Interviewer: What is the target?

Designer: An HTH bat-type domain-containing protein from Candidatus Woesearchaeota, possibly just one domain of it.

Interviewer: The target's sequence is: MFKTRFDIVHKGCWGSEISKEFPGLSFSAVDCHWTKGNVVHILKVSGDESQFNKVITYLKKRKEVISAEVLSKDDLLFMRVLTEGHKKRKQFSDMFFENGCFPVVPIRFEGGFEKWTLGTSKRKNLTTVYNELKKYHSISIKEITEGKITTALTQKQREAMMYANHFGYFDWPRKKTATEIAKLINVPKTVFLSHLRKAENKILKSFLEKE

The starting design, a 77-residue minibinder, is: MLNLAQFLALSESEKQEYLKEKRAIIKQYIRLYGANGGPLPGQIPDVEVTEEEAVQLDDAEDQTQRTYAEQVARANQ

Co-folded model of the target and the binder:
């Protein structure tokens, strides 16, 4: 398992600007995923609680923000932020997943930067994505490491789940078959499905359990 | 989650409803917690799923979905 950490300036997006607008607050996306050309962030905000309502208003007023929903507001603010994707340009999600990479949370928003981690099974995939990103963005590689990413899902289970979700495998009706997805990501169908079934079972158990 | 034998034992309408509900639950979980698995409670062990069983289940699900699509198309004529 290989991962890279990089900083990127994503002009015109709330993620690059929000940390400068509220320098006393800390911002991280504890999850990020793409759906139908849009981006969803599960945003965690910490710091001066008196500013939380200003953050909510700030996000709701942004042109690119389709919706900003408060999930919880106590000593931390959690929000679901749905952002409109670029209509004419390949999105980061397509670039990552089509090149065998996936984002690793949290994504931090600090100092006017988006601070990303990408994971992959092949080191060369990181180089490919970096070269594509630097064509259009100000990007700085901070680290490339080999290591484990610890979650309740295994690394392969998470990878399969992220591809399946991105390509509409869980839609009714399904947008892409397992055969089509496995071909796109250059993985044997049997291996893809084995990991996916294990991930589905863990999610179903987790979702159906209370507390 | 149903295994292959349990899924194949369902009627056609039961298969369609099971898959629709299963996929809705997974999509709702991803919307709330993300595909990285979010805050999953504790360690959840892997179930035993052979690669062949996983493929056979997927093939059966694809057939069920095709049958549903055909039923919808005929109903709309």
């Amino acid at each position: 398992m290989f991962k890279t950490r990089f900083d990127i300036v994503h002009k015109g997006c709330w993620g690059s600007e929000i940390s400068k607008e509220f320098p006393g607050l800390s911002f991280s996306a504890v999850d990020c995923h793409w759906t139908k050309g849009n981006v969803v962030h599960i945003l965690k905000v910490s710091g001066d609680e008196s500013q939380f309502n200003k953050v909510i208003t700030y996000l709701k007023k942004r042109k690119e923000v389709i919706s900003a929903e408060v999930l919880s507001k106590d000593d931390l603010l959690f929000m679901r932020v749905l952002t409109e994707g670029h209509k004419k340009r390949k999105q980061f999600s397509d670039m990552f997943f089509e090149n065998g990479c996936f984002p690793v949370v949290p994504i931090r928003f600090e100092g006017g930067f988006e601070k990303w981690t990408l994971g992959t099974s092949k080191r060369k995939n990181l180089t490919t994505v970096y070269n594509e990103l630097k064509k259009y963005h100000s990007i700085s590689i901070k680290e490339i490491t080999e290591g484990k990413i610890t979650t309740a899902l295994t690394q392969k289970q998470r990878e399969a789940m992220m591809y399946a979700n991105h390509f509409g495998y869980f839609d009714w009706p399904r947008k892409k078959t397992a055969t089509e997805i496995a071909k796109l990501i250059n993985v044997p169908k049997t291996v893809f499905l084995s990991h996916l079934r294990k991930a589905e079972n863990k999610i179903l158990k987790s979702f159906l359990e209370k507390e | 989650m149903l295994n292959l034998a349990q899924f194949l034992a369902l009627s056609e309408s039961e298969k369609q409803e099971y898959l629709k509900e299963k996929r809705a639950i997974i999509k709702q979980y991803i919307r709330l917690y993300g595909a990285n698995g979010g805050p999953l409670p504790g360690q959840i062990p892997d179930v035993e799923v052979t690669e062949e069983e996983a493929v056979q289940l997927d093939d059966a699900e694809d057939q069920t979905q095709r049958t549903y699509a055909e039923q919808v198309a005929r109903a709309n004529q």

Where does it sit?

Designer: On the target's C-terminal helices and nearby loops. The binder's second helix lies against Phe170, Leu204 and Phe207, a loop passes Lys202, and the third helix faces Arg174, Lys189 and Arg197. Both helices reach Trp172. Residues numbered above 77 are the target's, and the rest are the binder's unless I say otherwise. Every structure and change in binding here is computed, not measured.

Interviewer: The first round is L40W/D58R/Y68E. Leu40 touches Ala152 and Leu153, and Tyr68 touches Trp172. Asp58 contacts Tyr169 and Leu193 and pairs with Arg174 and Arg197. Is this predicted to be deleterious to binding?

Designer: Yes, deleterious. Trp40 finds no steady contact, though Glu68 still meets Trp172. Arg58 pairs with Glu200 instead of the arginines. Putting positive charge in a basic patch probably contributes to the loss.

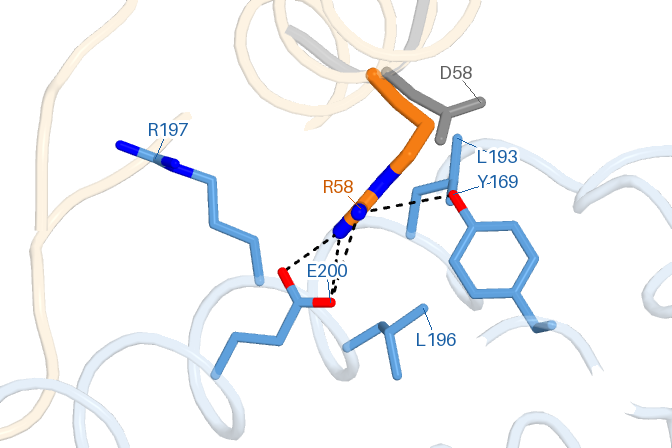
D58R beside target Tyr169, Leu193, Arg197 and Glu200, with the old side chain gray, the new one orange and target residues blue. Throughout, dashed lines are the polar contacts of just the one model drawn; a bond that most other predictions lack is treated as absent in the text.

Interviewer: Next is P39Q/Y68W, again on the starting design. Pro39, in the loop, has no steady contact, and Tyr68 rests on Trp172. Is this a predicted gain or loss?

Designer: Seemingly a gain, and it becomes the running best. Gln39 only grazes Pro106, while Trp68 covers both Trp172 and Pro173. The broader aromatic ring is the likelier cause.

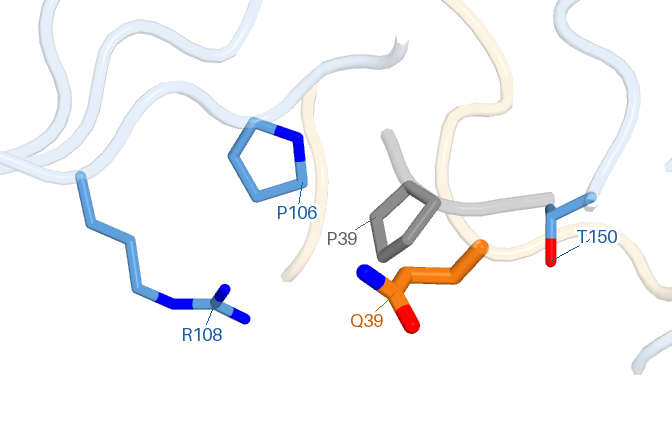
P39Q with target Pro106, Arg108 and Thr150.

Interviewer: Also in the loop, Ala35 touches Met161 and Met162, and Val47 touches Lys198 and Asn201. Does A35D/V47E make the binder less effective?

Designer: No, it is predicted to be about equally effective, and the running best stands. Asp35 leaves the methionines, while Glu47 hydrogen-bonds to Asn201. These changes may cancel.

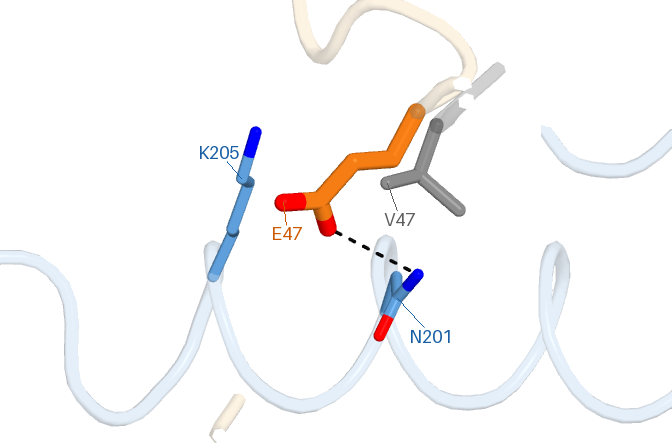
V47E with target Asn201 and Lys205.

Interviewer: Lys27 lies on Phe170 and forms a salt bridge with Asp171. Ala54, in the third helix, touches Leu193. Does K27H/A54Y reduce affinity?

Designer: Yes, predicted affinity falls. His27 trades the salt bridge for a hydrogen bond to Phe170's backbone. Tyr54 reaches Ser194 and Arg197 as well, but the binder shifts. The ring may be too bulky, or the lost charge pair may matter.

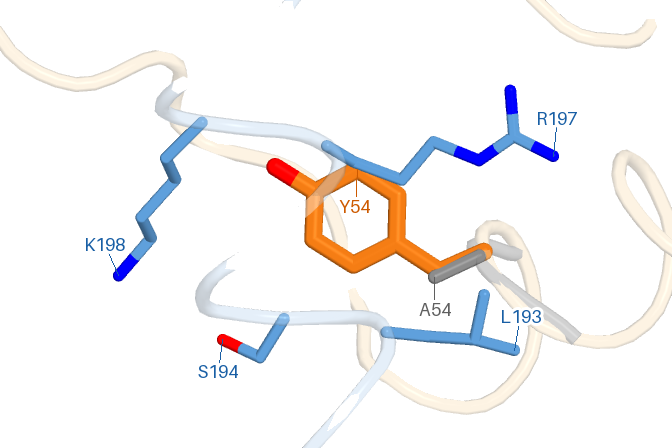
A54Y with target Leu193, Ser194, Arg197 and Lys198.

Interviewer: Leu19 touches Trp172, Lys22 lies on Leu204 near the like-charged Arg197, and Asp62 pairs with Arg174. Say what L19D/K22S/D62N does to the interaction.

Designer: It loosens the modelled interaction. Ser22 keeps Leu204, but Asp19 puts a charge against Trp172, and Asn62 offers Arg174 only a hydrogen bond. Those costs plausibly outweigh any relief from repulsion.

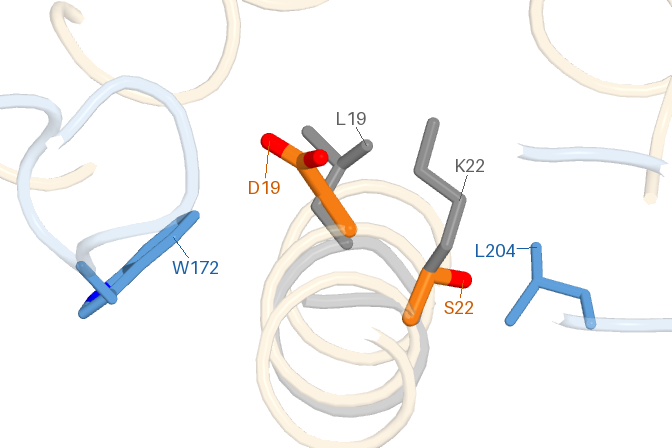
K22S and L19D with target Trp172 and Leu204.

Interviewer: Now L19F/I26M/D46H. Leu19 meets Trp172, and Ile26 meets Phe170 and Glu200. Asp46 hydrogen-bonds to Gln157, touches Lys198 and pairs with Lys202. Does this hurt binding?

Designer: Yes, predicted binding suffers badly. Phe19 keeps Trp172 and Met26 adds Ile203 and Leu204, but the binder moves, and His46 swaps all its partners for Lys148. I suspect that Asp46 anchors the loop.

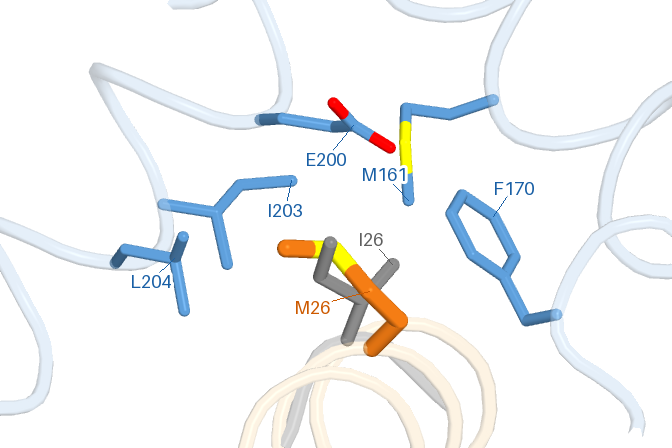
I26M with target Met161, Phe170, Glu200, Ile203 and Leu204.

Interviewer: Met1 lies across Arg197, Glu200, Asn201 and Leu204, and Lys20 touches Trp172. Is M1L/K20E deleterious?

Designer: Yes, in the prediction. Leu1 keeps only Asn201 and Leu204, perhaps for lack of reach. Glu20 still touches Trp172, but an acid may suit that electron-rich ring less than lysine does.

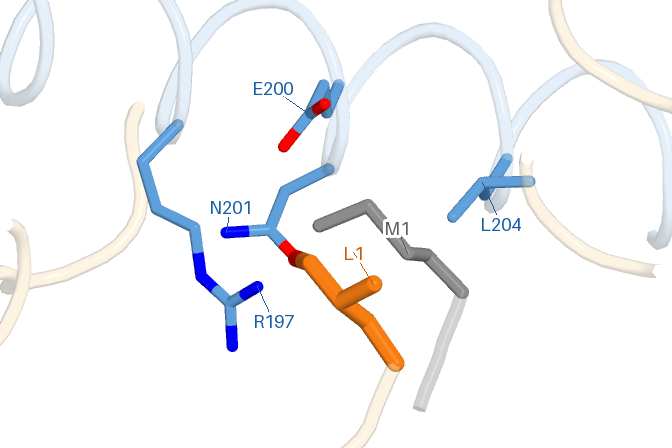
M1L with target Arg197, Glu200, Asn201 and Leu204.

Interviewer: Asn36 brushes Arg158 and its surroundings, and Gln43 brushes Ile149. Gln65 lies along Trp172, Pro173 and Arg174, hydrogen-bonding to that arginine's backbone. Is N36D/Q43A/Q65E a gain or a loss?

Designer: A predicted gain, giving a new running best. Asp36 settles against Arg158, Ala43 has no steady contact, and Glu65 keeps glutamine's contacts. Negative charge near arginines may help, although no new salt bridge appears.

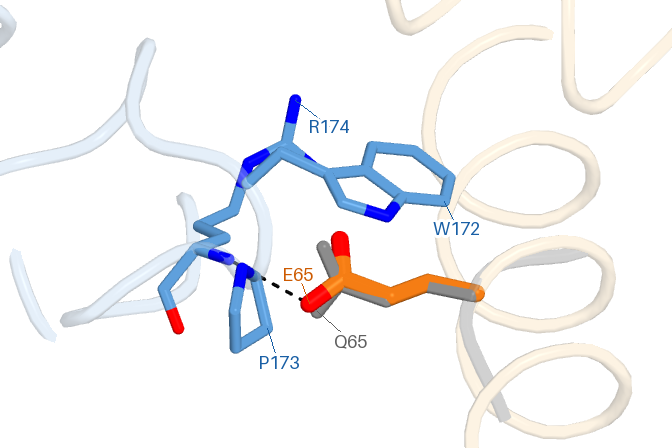
Q65E with target Trp172, Pro173 and Arg174.

Interviewer: In the second helix, Lys22 touches Leu204, and Ile26 touches Phe170, Glu200 and Leu204. Ile30 meets Met161, Asn165 and Phe170. Does K22R/I26M/I30M make the binder less effective?

Designer: No, about equally effective as modelled, so it is not kept. Arg22 pairs with Glu200 but sits near Arg174 and Arg197. Met26 adds Met161 and Ile203, and Met30 trades Phe170 for Met162. This surface seems to accept different hydrophobic shapes, which makes I26M a less likely cause of the earlier large loss.

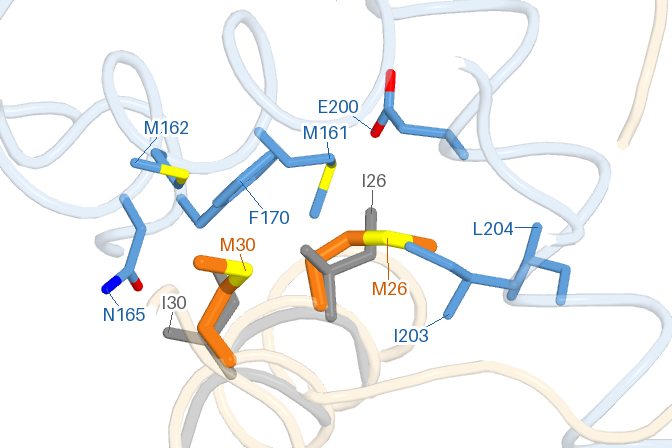
I26M and I30M with target Met161, Met162, Phe170, Ile203 and Leu204.

Interviewer: Tyr33 skims Phe207 and Lys210, while Glu61 pairs with Arg174 and Arg197. Does Y33M/E61W reduce affinity?

Designer: Yes, predicted affinity drops sharply. The binder repositions, and Met33 only brushes Arg158 and the target's Ile42. Trp61 rests on Arg197 but cannot form salt bridges, the likelier problem.

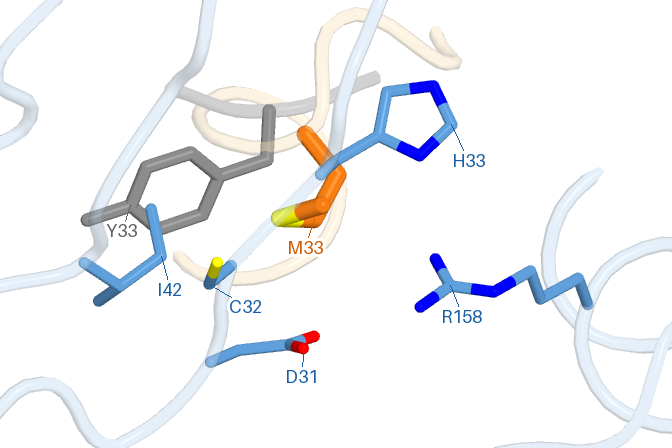
Y33M with target Asp31, Cys32, His33, Ile42 and Arg158.

Interviewer: D36N/Q39P restores two starting residues. Asp36 touches Arg158, and Gln39 has no steady partner. What does this do to the interaction?

Designer: Nothing notable; the computed interaction holds, and the running best stays. Asn36 hydrogen-bonds to Arg158 through its backbone, and Pro39 touches the target's Asp31. This suggests the earlier gains owe more to Y68W and to Q43A or Q65E.

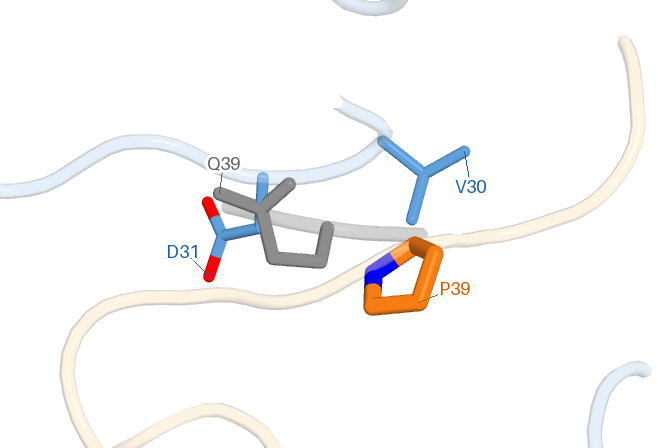
Q39P with target Val30 and Asp31.

Interviewer: Leu19 touches Trp172, and Trp68 covers Trp172 and Pro173. Leu40 nestles among Ala152, Leu153, Lys202, Ile203 and Ser206. Does L19F/L40A/W68R hurt binding?

Designer: Yes, the predicted loss is large. The binder shifts, Phe19 hardly reaches Trp172, Ala40 loses leucine's partners, and Arg68 loses Pro173. Reduced hydrophobic packing is the likely reason. With tryptophan also losing contact at position 40, leucine's size looks well matched.

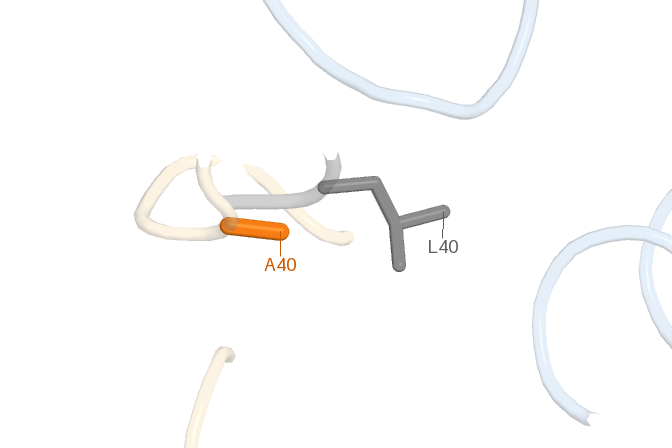
L40A, with no target residue near enough to draw.

Interviewer: Arg23 lies on Phe170 and Trp172 and hydrogen-bonds to Asp171's backbone, close to Arg174. Asp36 touches Arg158, and Pro41 touches Ser206. Is R23Q/D36I/P41L deleterious?

Designer: Yes, it is predicted to be. Gln23 keeps Phe170 and bonds to Tyr169's backbone, but loses Trp172 and Asp171. Ile36 has no steady contact, and Leu41 takes up some of Leu40's territory. Arginine's long, flat side chain may suit the aromatic loop despite the nearby positive charge.

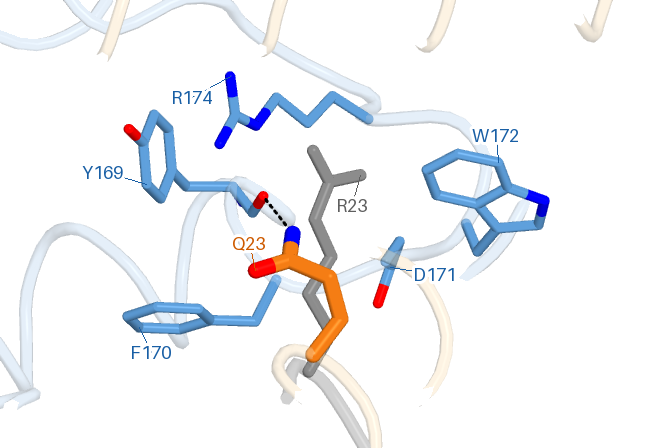
R23Q with target Tyr169, Phe170, Asp171, Trp172 and Arg174.

Interviewer: R23E/V47T changes that same arginine, along with the valine against Lys198 and Asn201. Gain or loss?

Designer: Seemingly a large loss. The prediction cannot place the binder reliably, so there are no new contacts to interpret. Glutamate at position 23 would face the acidic Asp171, a possible cause, but V47T cannot be excluded.

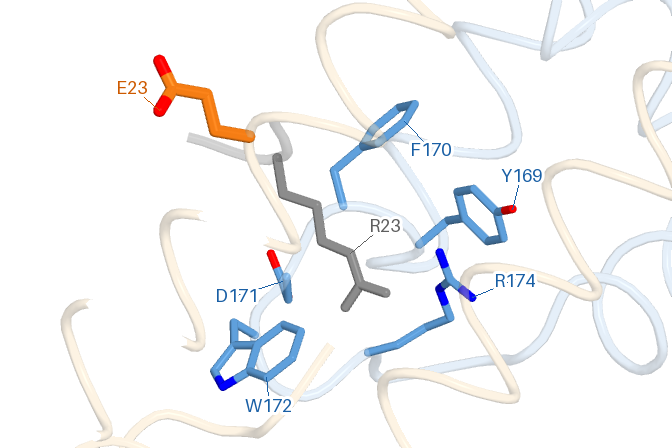
R23E laid onto the running best's pose, with target Tyr169, Phe170, Asp171, Trp172 and Arg174.

Interviewer: Val47 touches Lys198 and Asn201, and Ala54 touches Leu193. Does V47L/A54V make the binder less effective?

Designer: No, it is predicted to be more effective and becomes the running best. Leu47 keeps only Asn201, while Val54 adds Arg197 to Leu193. Valine may fill a space too tight for tyrosine, though either edit could be responsible.

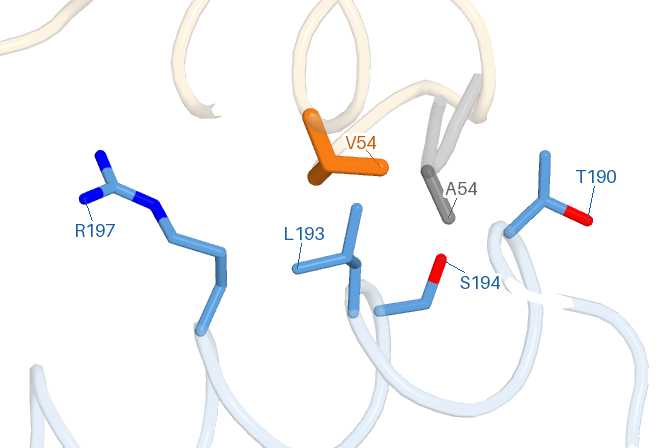
A54V with target Thr190, Leu193, Ser194 and Arg197.

Interviewer: Gln16 only grazes Trp172, and Pro45 only grazes Lys202. Does Q16N/P45T reduce affinity?

Designer: Yes, the predicted drop is large. Asn16 and Thr45 graze the same partners, so contacts do not explain it. Proline might stiffen the loop beside Asp46, but that is speculation.

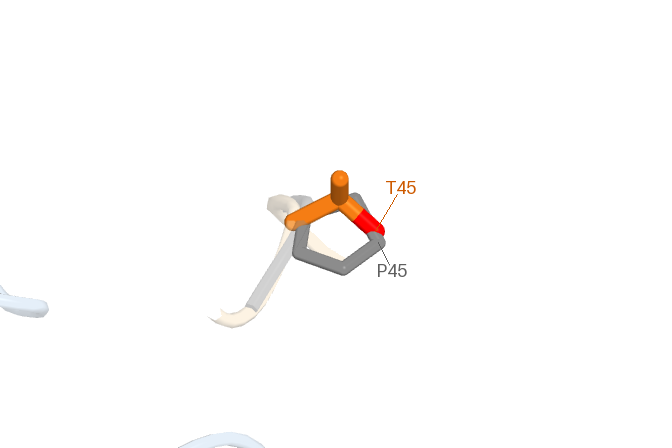
P45T, with no target residue close enough to show.

Interviewer: Leu32 has no steady contact. Glu65 runs along Trp172, Pro173 and Arg174, with its hydrogen bond to the target's backbone. Say what L32I/E65L does to the interaction.

Designer: It greatly loosens the modelled interaction. The binder shifts, and Ile32 meets the target's Ile42. Leu65 loses the hydrogen bond and nearly all its packing, while Leu19 and Lys20 leave Trp172. Position 65 probably needs a polar tip, which glutamine and glutamate both supply.

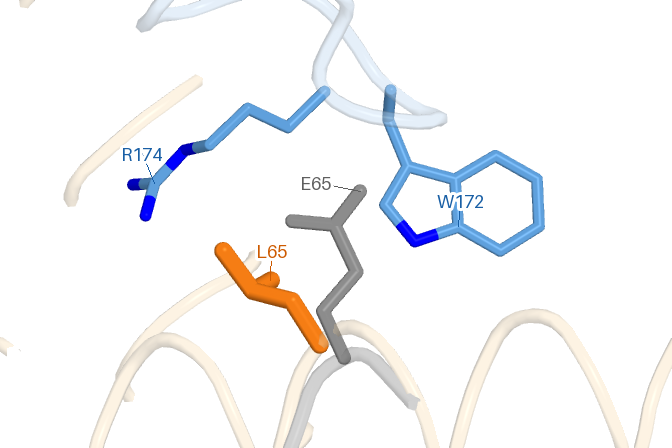
E65L with target Trp172 and Arg174.

Interviewer: Which design is best overall?

Designer: The one carrying N36D/P39Q/Q43A/V47L/A54V/Q65E/Y68W. It is predicted to bind far better than the start, with a confidently modelled interface. Its sequence is: MLNLAQFLALSESEKQEYLKEKRAIIKQYIRLYGADGGQLPGAIPDLEVTEEEVVQLDDAEDQTERTWAEQVARANQ

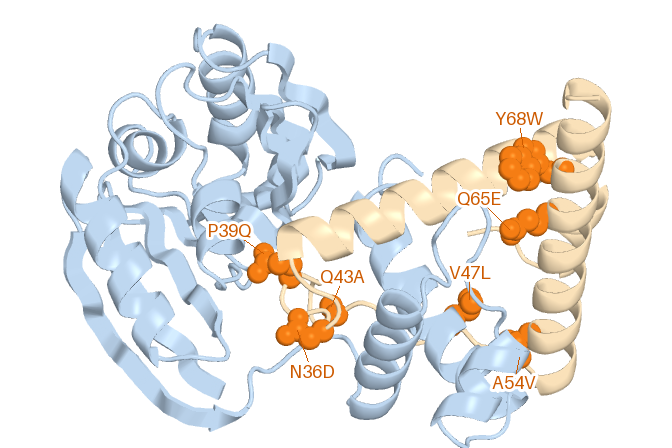
The final complex, with the target pale blue, the binder pale orange and side chains that differ from the start as orange spheres.

Interviewer: What does this target want from a binder?

Designer: The edits come in groups, so individual assignments are inferences. Around the target's Phe170 to Arg174 loop, the predictions favor Leu19, Arg23, tryptophan at 68 and a hydrogen-bonding side chain at 65, with Lys27 paired to Asp171. They favor acids at 58, 61 and 62 facing Arg174 and its basic neighbors, and Asp46 against Lys202.

Hydrophobic packing comes from Ile25, Ile26, Tyr29 and Ile30 along the second helix, with methionine tolerated at 26 and 30. The predictions also favor Met1, leucine at 40 and a modest side chain such as valine at 54. They argue against removing the paired acids, replacing Arg23, putting acids at 19, 20 or 68, crowding position 54, or assuming that a residue with little contact, such as Pro45, is free to change.